Interviewer: The target is a Lactobacillaceae tail fiber assembly protein: MNYDNSVLENVYVYEPLNPWGYNVLILNEGEEVPSGCTTIVPPDIDRPKFNSDTQKWESAPASPVAPSEMQQIVIQQAKTIAQMQQMLMQQSKDIAELKGANA

The starting antibody Fv is: VH: QVQLVQSGAEVKKPGSSVKVSCRASGGSSTIYGISWVRQAPGQGLEWMGGIYPRRGTAHYAQKFQGRVTITADASTSTAYMELSSLRSEDTAVYYCARTPYGAFPGPGGEVGFIDYWGQGTLVTVSS VL: AIRMTQSPSSVSASVGDRVTITCRASQSIYIGLAWYQQKPGKAPKLLIYSASYLLSGVPSRFSGSGSGTDFTLTISSLQPEDFATYYCQQYFKLPTTFGPGTKVDIK

Predicted structure:
């Protein structure tokens, strides 16, 4: 496999986390923005939290929740999303293979 | 198209300093950092540090704290890594790397994967 | 700092073989893991991020899985261009750290 630095720039989307924060995803060619993600770039603010009602990032208050509890919450959410996206990616691959076999 | 172009190879004596530049071009504006990763001959990848806009300052691996300075010049889209008090074990290829970063609550911080790498700069430290 | 290990350190394989590389973190990194391919004399290239997300243009024979502390990169049918060194990287917590690498060689 040979990627070089002349490849077109990746398109980023942002997956909000709870109680604040975000993960970065790359939107591959032909993919739709995943449910629960936004193309709105997080500003340079402390503890960015995405408000889905206003479609804006805002600073969350500093949380007194213990780090291990927050980390567990983030891990569980990421596992759920990764599982759903893996299923969608496999379905897309299966569809493409069926279309190629029928072509 | 995104390119990270680094300054040329350098030969240095022990005890001196080296400053490697990394000019970014061809990209759109997004939230990302610039990291520096080195690789000694026949060895693995070693993160040295990075500069991230939201933190406003650079972060360094503990091994390099006090010897490395990472800066950026937004007007020229150029990042710099300066390593001082060079030793023979600092002989390596030094990569700059573009890092679109996430923000994780609790102990996570601002980190990310690396989607674009510079071509690398060989720094040789010899007597 | 979070220590990353990889297994095996090297593997000899033939074209067409299934190759599995594992990466383990010293503490949970949820899905904040990326895989890179590096050929001699070249910069690394990103293959997979978020443990399992394949970049466009990366062949579908590459896949990643795992979460927490245990992660796997799989090449389902090794091709001649896949002989390289593969690194994992955790990007959950600063300082970000790399695994020591796994070299995939021709048998």
């Amino acid at each position: 496999m040979n990627y070089d630095n002349s490849v077109l720039e990746n398109v980023y989307v942002y997956e909000p986390l709870n109680p604040w924060g975000y993960n970065v995803l790359i939107l591959n060619e032909g993919e739709e923005v995943p449910s629960g993600c936004t193309t709105i770039v997080p500003p340079d603010i402390d503890r960015p939290k995405f408000n889905s009602d206003t479609q804006k990032w805002e600073s969350a208050p500093a949380s007194p929740v213990a780090p291990s509890e927050m980390q567990q919450i983030v891990i569980q959410q990421a596992k759920t999303i990764a599982q759903m996206q893996q299923m969608l990616m496999q379905q897309s691959k299966d569809i493409a293979e069926l279309k190629g076999a029928n072509a | 198209q995104v390119q990270l172009v680094q300054s040329g190879a350098e030969v240095k004596k022990p005890g001196s300093s080296v400053k490697v530049s990394c000019r970014a071009s061809g990209g759109s504006s997004t939230i990302y950092g610039i990291s520096w990763v080195r690789q000694a001959p026949g060895q693995g990848l070693e993160w040295m540090g990075g500069i991230y806009p939201r933190r406003g300052t650079a972060h360094y691996a503990q091994k390099f704290q006090g010897r490395v300075t990472i800066t950026a010049d937004a007007s020229t889209s150029t990042a710099y890594m300066e390593l001082s008090s060079l030793r023979s074990e600092d002989t390596a290829v030094y990569y700059c790397a573009r890092t679109p970063y996430g923000a994780f609550p609790g102990p996570g911080g601002e980190v990310g994967f690396i989607d674009y790498w510079g071509q690398g700069t060989l720094v040789t430290v010899s007597s | 700092a979070i220590r990353m290990t990889q297994s095996p350190s090297s593997v000899s394989a033939s074209v067409g073989d299934r190759v599995t590389i594992t990466c383990r973190a010293s503490q949970s990194i949820y899905i904040g893991l990326a895989w890179y391919q590096q050929k001699p004399g070249k910069a690394p290239k990103l293959l997979i991020y978020s443990a399992s997300y394949l970049l466009s243009g990366v062949p579908s024979r590459f896949s990643g899985s795992g979460s927490g502390t245990d992660f796997t990169l799989t090449i389902s049918s090794l091709q001649p261009e896949d002989f390289a060194t593969y690194y994992c990287q955790q990007y959950f917590k600063l300082p970000t750290t790399f695994g020591p690498g796994t070299k995939v060689d021709i048998k």

Where do they meet?

Designer: CDR-H3 lies along target strands bearing Tyr12 and Tyr22 to Ile26, and VL reaches a helix at Val74. Structures and outcomes alike are computed, not measured. Numbering is sequential along each chain; binder residues carry VH or VL, and the rest are the target's. Each step alters the template, the best design so far.

Interviewer: Is VH T30I predicted to bind more strongly or more weakly?

Designer: More weakly. This CDR-H1 position packs on Tyr12 before and after, and VH Ala103 gains Pro48, so the contacts don't explain the loss.

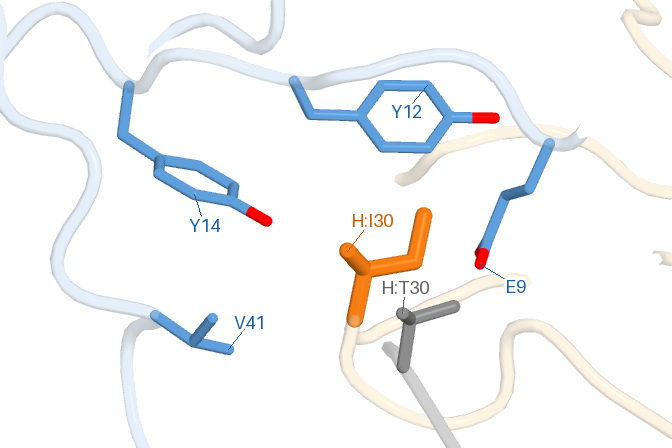
VH T30I near Tyr12 and Tyr14, with the old side chain gray, the new orange and target residues blue. Dashes in these pictures mark polar contacts in a single prediction; the description keeps to bonds found in a majority of the models.

Interviewer: True or false: VH P100F weakens predicted binding.

Designer: True, greatly. The CDR-H3 proline packs on Tyr12, while the variant has no reliable placement. Phenylalanine may crowd the site or loosen a loop that proline stiffens.

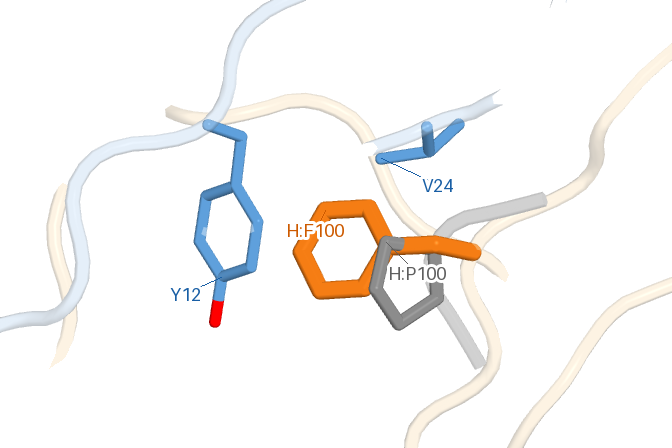
VH P100F near Tyr12 and Val24.

Interviewer: After VH S28L+I31V+D115T, is modelled binding more or less avid?

Designer: Less avid, in a different pose. The two CDR-H1 swaps lose a backbone hydrogen bond to Glu9 and packing on Pro43. In CDR-H3, VH Asp115 hydrogen-bonds to Asn10 and Tyr12, whereas threonine packs on Asn23. No swap can be singled out.

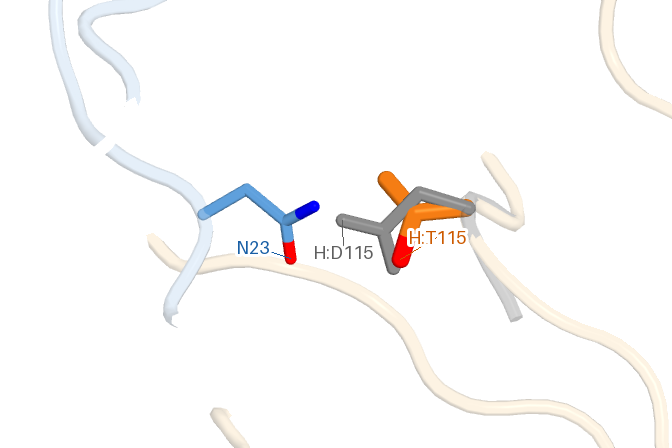
VH D115T near Asn23, with the old binder laid onto the new pose.

Interviewer: Does VH G27A+P105D with VL L54P raise, lower or preserve predicted binding?

Designer: Lowers it, and the pose shifts. VH position 27 still grazes Glu9. VH Pro105 packs on Pro19 and Trp20, but aspartate only brushes Trp20. VL Pro54, lacking an amide hydrogen, loses the backbone bond to Asn28. Either loss could matter.

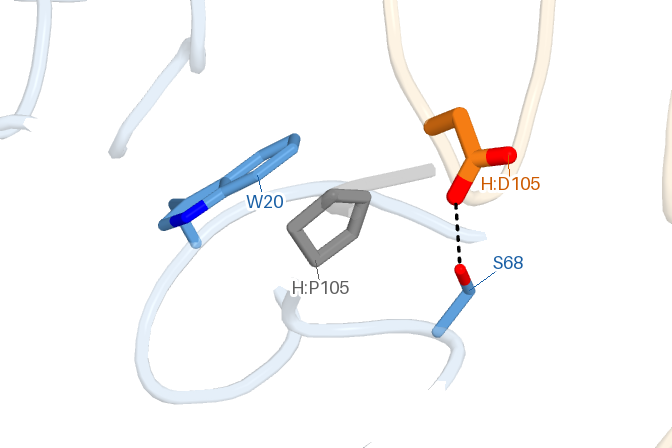
VH P105D near Trp20 and Ser68, with the old binder laid onto the new pose.

Interviewer: Is VH P107E a stronger or weaker binder in the prediction?

Designer: Neither, roughly. Glutamate packs on Pro67 as proline does, suggesting a tolerant spot in CDR-H3. Elsewhere, contacts with Asp44 and Tyr12 appear while others with Asn23 and Asn28 go. The template stays.

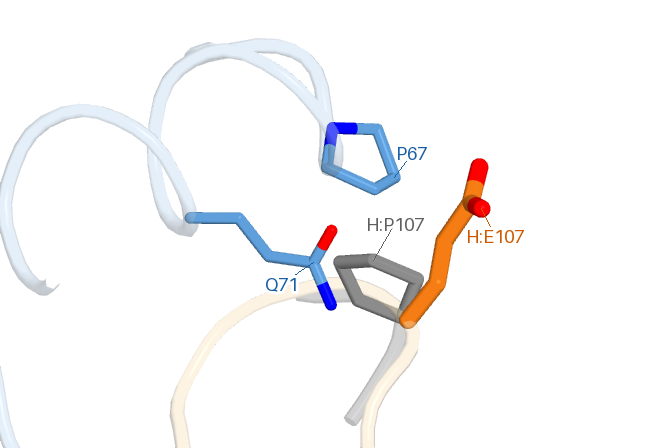
VH P107E near Pro67 and Gln71.

Interviewer: True or false: VH T30S+A103D with VL Y30G weakens predicted binding.

Designer: True, sharply, with no dependable pose. In the template, VH Thr30 touches Tyr12, VH Ala103 pairs backbones with Tyr22, and VL Tyr30 covers Val74 and Ile75. Burying a charge or stripping that aromatic cover could each be costly.

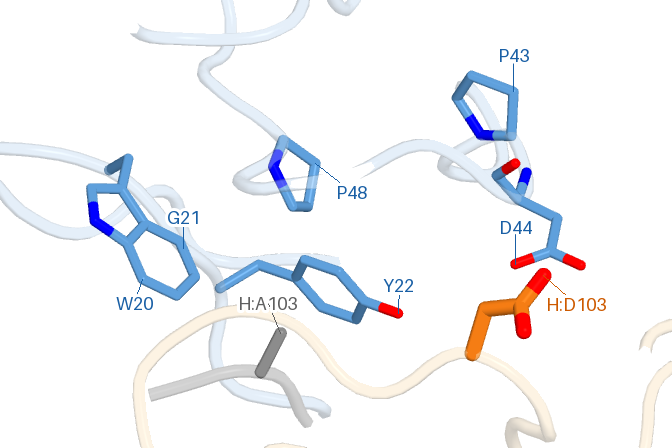
VH A103D near Trp20, Tyr22 and Pro48, with the variant laid onto the earlier pose.

Interviewer: After VH F113I, is binding expected to be more or less avid?

Designer: Far less avid. This CDR-H3 phenylalanine packs on Val24 and Ile26, and isoleucine yields no convincing complex. Hydrophobicity alone seems insufficient.

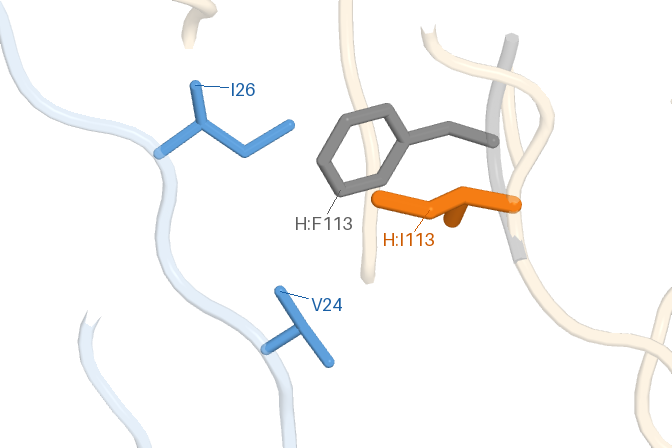
VH F113I near Val24 and Ile26.

Interviewer: Does VH T30E raise, lower or preserve modelled binding?

Designer: Preserves it, more or less, so the template stands. The pose shifts, glutamate leaves Tyr12, and VH Phe104 leaves Asn23. The threonine's packing appears dispensable.

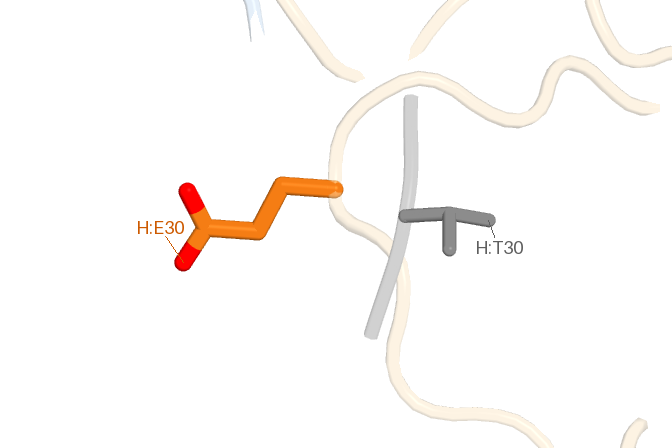
VH T30E, with the old binder laid onto the new pose and no target residue close enough to draw.

Interviewer: Does VH F113T come out stronger or weaker?

Designer: Much weaker in predicted binding, with no trustworthy pose. Threonine, like isoleucine, is smaller and beta-branched, so Val24 and Ile26 probably need the ring's reach and flat face.

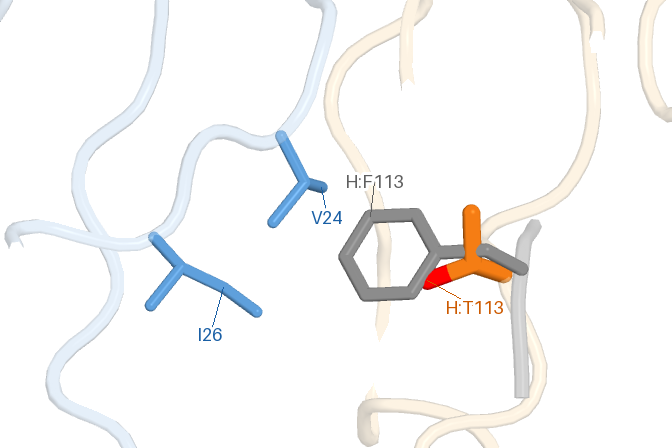
VH F113T near Val24 and Ile26, with the variant laid onto the earlier pose.

Interviewer: True or false: VH G27N+R54F with VL S50N weakens computed binding.

Designer: True, by a lot, and the placement is uncertain. In the template, VH Gly27 skims Glu9 and VL Ser50 skims Asn23 and Leu25. VH Arg54, in CDR-H2, rests on Asp44 and Pro48. Losing its charge beside an acid may hurt, but so may enlarging the small residues.

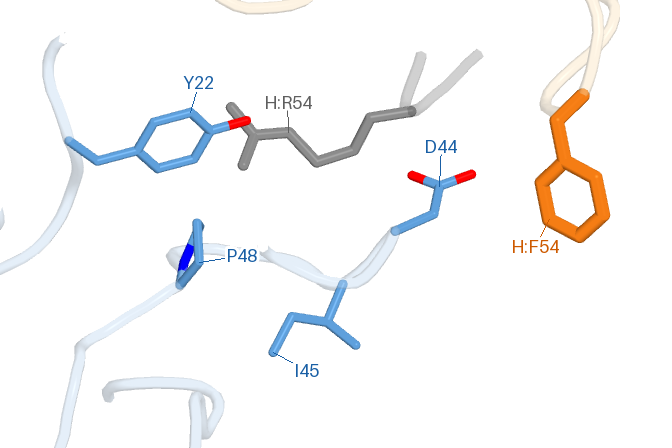
VH R54F near Asp44 and Pro48, with the variant laid onto the earlier pose.

Interviewer: After VH G102V, is predicted binding more or less avid?

Designer: More avid, and this becomes the template. Glycine hardly reaches Tyr22 and Val24; valine packs on Val24, plausibly filling a hydrophobic gap under CDR-H3. As the pose shifts, VH Pro105 gains Leu17 and VL Ser50 hydrogen-bonds to Asn23, though two backbone bonds to Asn28 go.

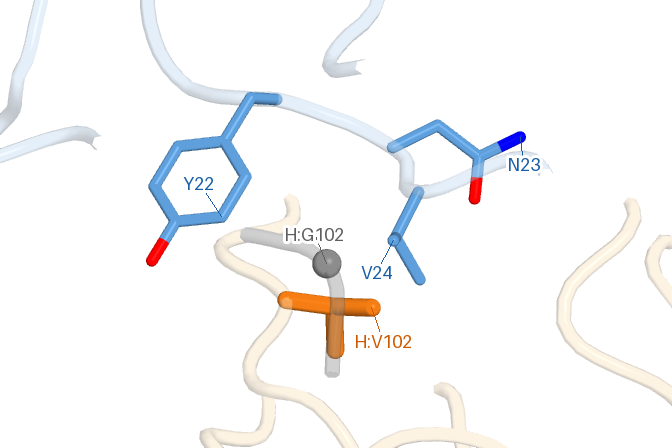
VH G102V near Tyr22, Asn23 and Val24.

Interviewer: Does VH V102I with VL Y30D+Y53S raise, lower or preserve expected binding?

Designer: Lowers it greatly. Isoleucine keeps Val24 in a shifted pose, but VL position 30 in CDR-L1 loses Val74 and Ile75, and VL position 53 in CDR-L2 loses Leu25 and Gln85. Short polar groups probably cover these surfaces poorly, though no swap is isolated.

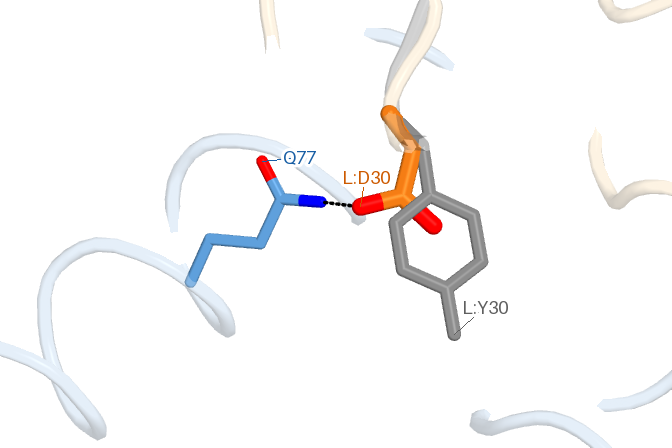
VL Y30D near Gln77, with the old binder laid onto the new pose.

Interviewer: Is VH Y32F predicted to be stronger or weaker?

Designer: Weaker. The CDR-H1 tyrosine has no stable target contact, while phenylalanine packs on Tyr12. But the pose moves: VH Asp115 loses its Asn10 bond and Tyr12 packing, and VH Pro100 leaves Val24. New VL bonds to Ile26 and Asn28 apparently don't compensate.

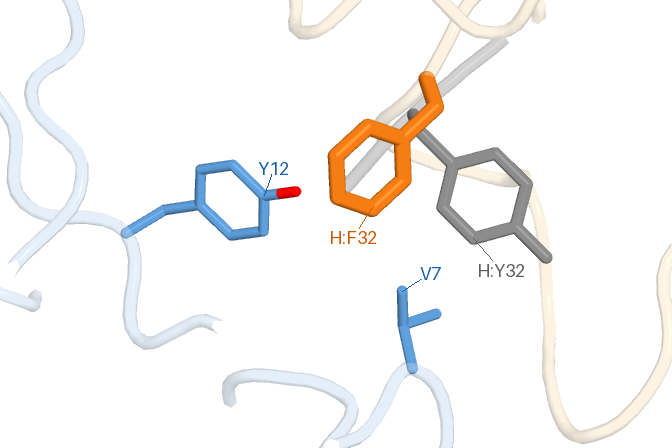
VH Y32F near Val7 and Tyr12.

Interviewer: True or false: VH F104Y weakens modelled binding.

Designer: False; it barely moves, and the template stays. Both CDR-H3 rings pack on Leu17 and Asn23, and the hydroxyl-bearing one adds a hydrogen bond to Asn23, perhaps merely replacing one to water. VH Ala103 gains Gly21 while VH Pro105 loses Leu17.

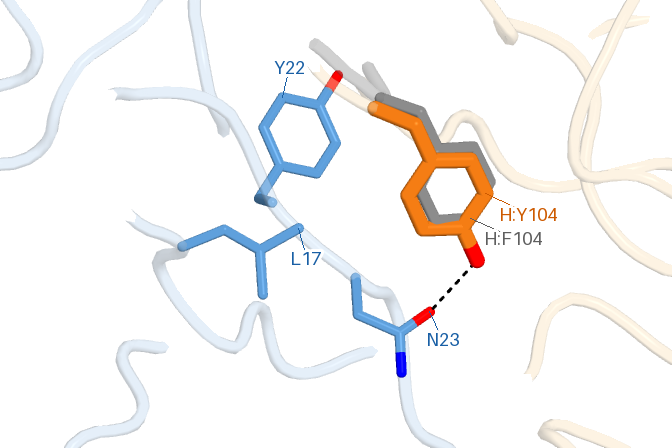
VH F104Y near Leu17, Tyr22 and Asn23.

Interviewer: After VH Y101L+A103V with VL Y53R, is predicted binding more or less avid?

Designer: More avid, so all three are kept. VH Leu101 gives up tyrosine's packing on Tyr22. VH Val103 retains the backbone bond and packing there, adding Trp20, Gly21 and Pro48. VL Arg53 keeps Leu25 and trades Gln85 for a hydrogen bond to the Ile26 backbone and a salt bridge with Glu31. Fuller packing and charge pairing may both help, but the credit can't be divided. The shifted pose also costs the same VH Asp115 and VH Pro100 contacts as VH Y32F, so those losses alone can't explain that result.

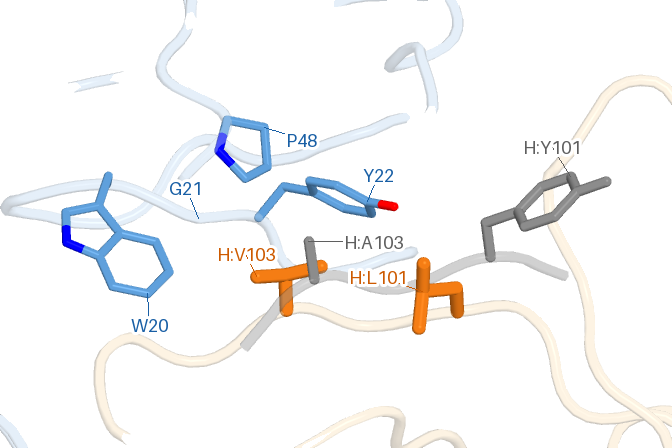
VH A103V and Y101L near Trp20, Gly21, Tyr22 and Pro48.

Interviewer: Which design is best overall?

Designer: VH Y101L+G102V+A103V with VL Y53R, confidently modelled and predicted to bind far better than the start: VH: QVQLVQSGAEVKKPGSSVKVSCRASGGSSTIYGISWVRQAPGQGLEWMGGIYPRRGTAHYAQKFQGRVTITADASTSTAYMELSSLRSEDTAVYYCARTPLVVFPGPGGEVGFIDYWGQGTLVTVSS VL: AIRMTQSPSSVSASVGDRVTITCRASQSIYIGLAWYQQKPGKAPKLLIYSASRLLSGVPSRFSGSGSGTDFTLTISSLQPEDFATYYCQQYFKLPTTFGPGTKVDIK

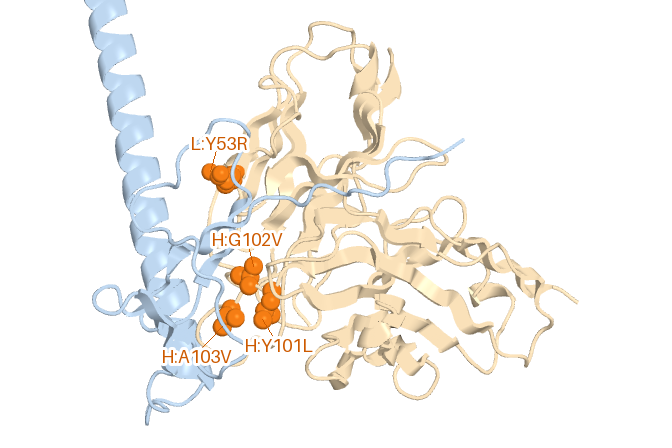
The final complex, with the target pale blue, the binder pale orange and changed side chains as orange spheres.

Interviewer: What does this target want from a binder?

Designer: The predictions favor a hydrophobic CDR-H3: VH Pro100 on Tyr12, VH Val102 on Val24, an aromatic at VH 104 on Leu17, and VH Phe113 on Ile26. With less certainty, since they change only in groups, they favor VH Val103 by Tyr22, VH Pro105 on Trp20, VL Tyr30 on the helix and VL Arg53 facing Glu31. Polar anchors also persist: VH Arg98 with Glu9, and VH Asp115 with Tyr12.

Glutamate is tolerated at VH 30 and 107. The predictions disfavor smaller branched residues at VH 113, phenylalanine at VH 100 or 32, isoleucine at VH 30 and, tentatively, aspartate against the hydrophobic patches.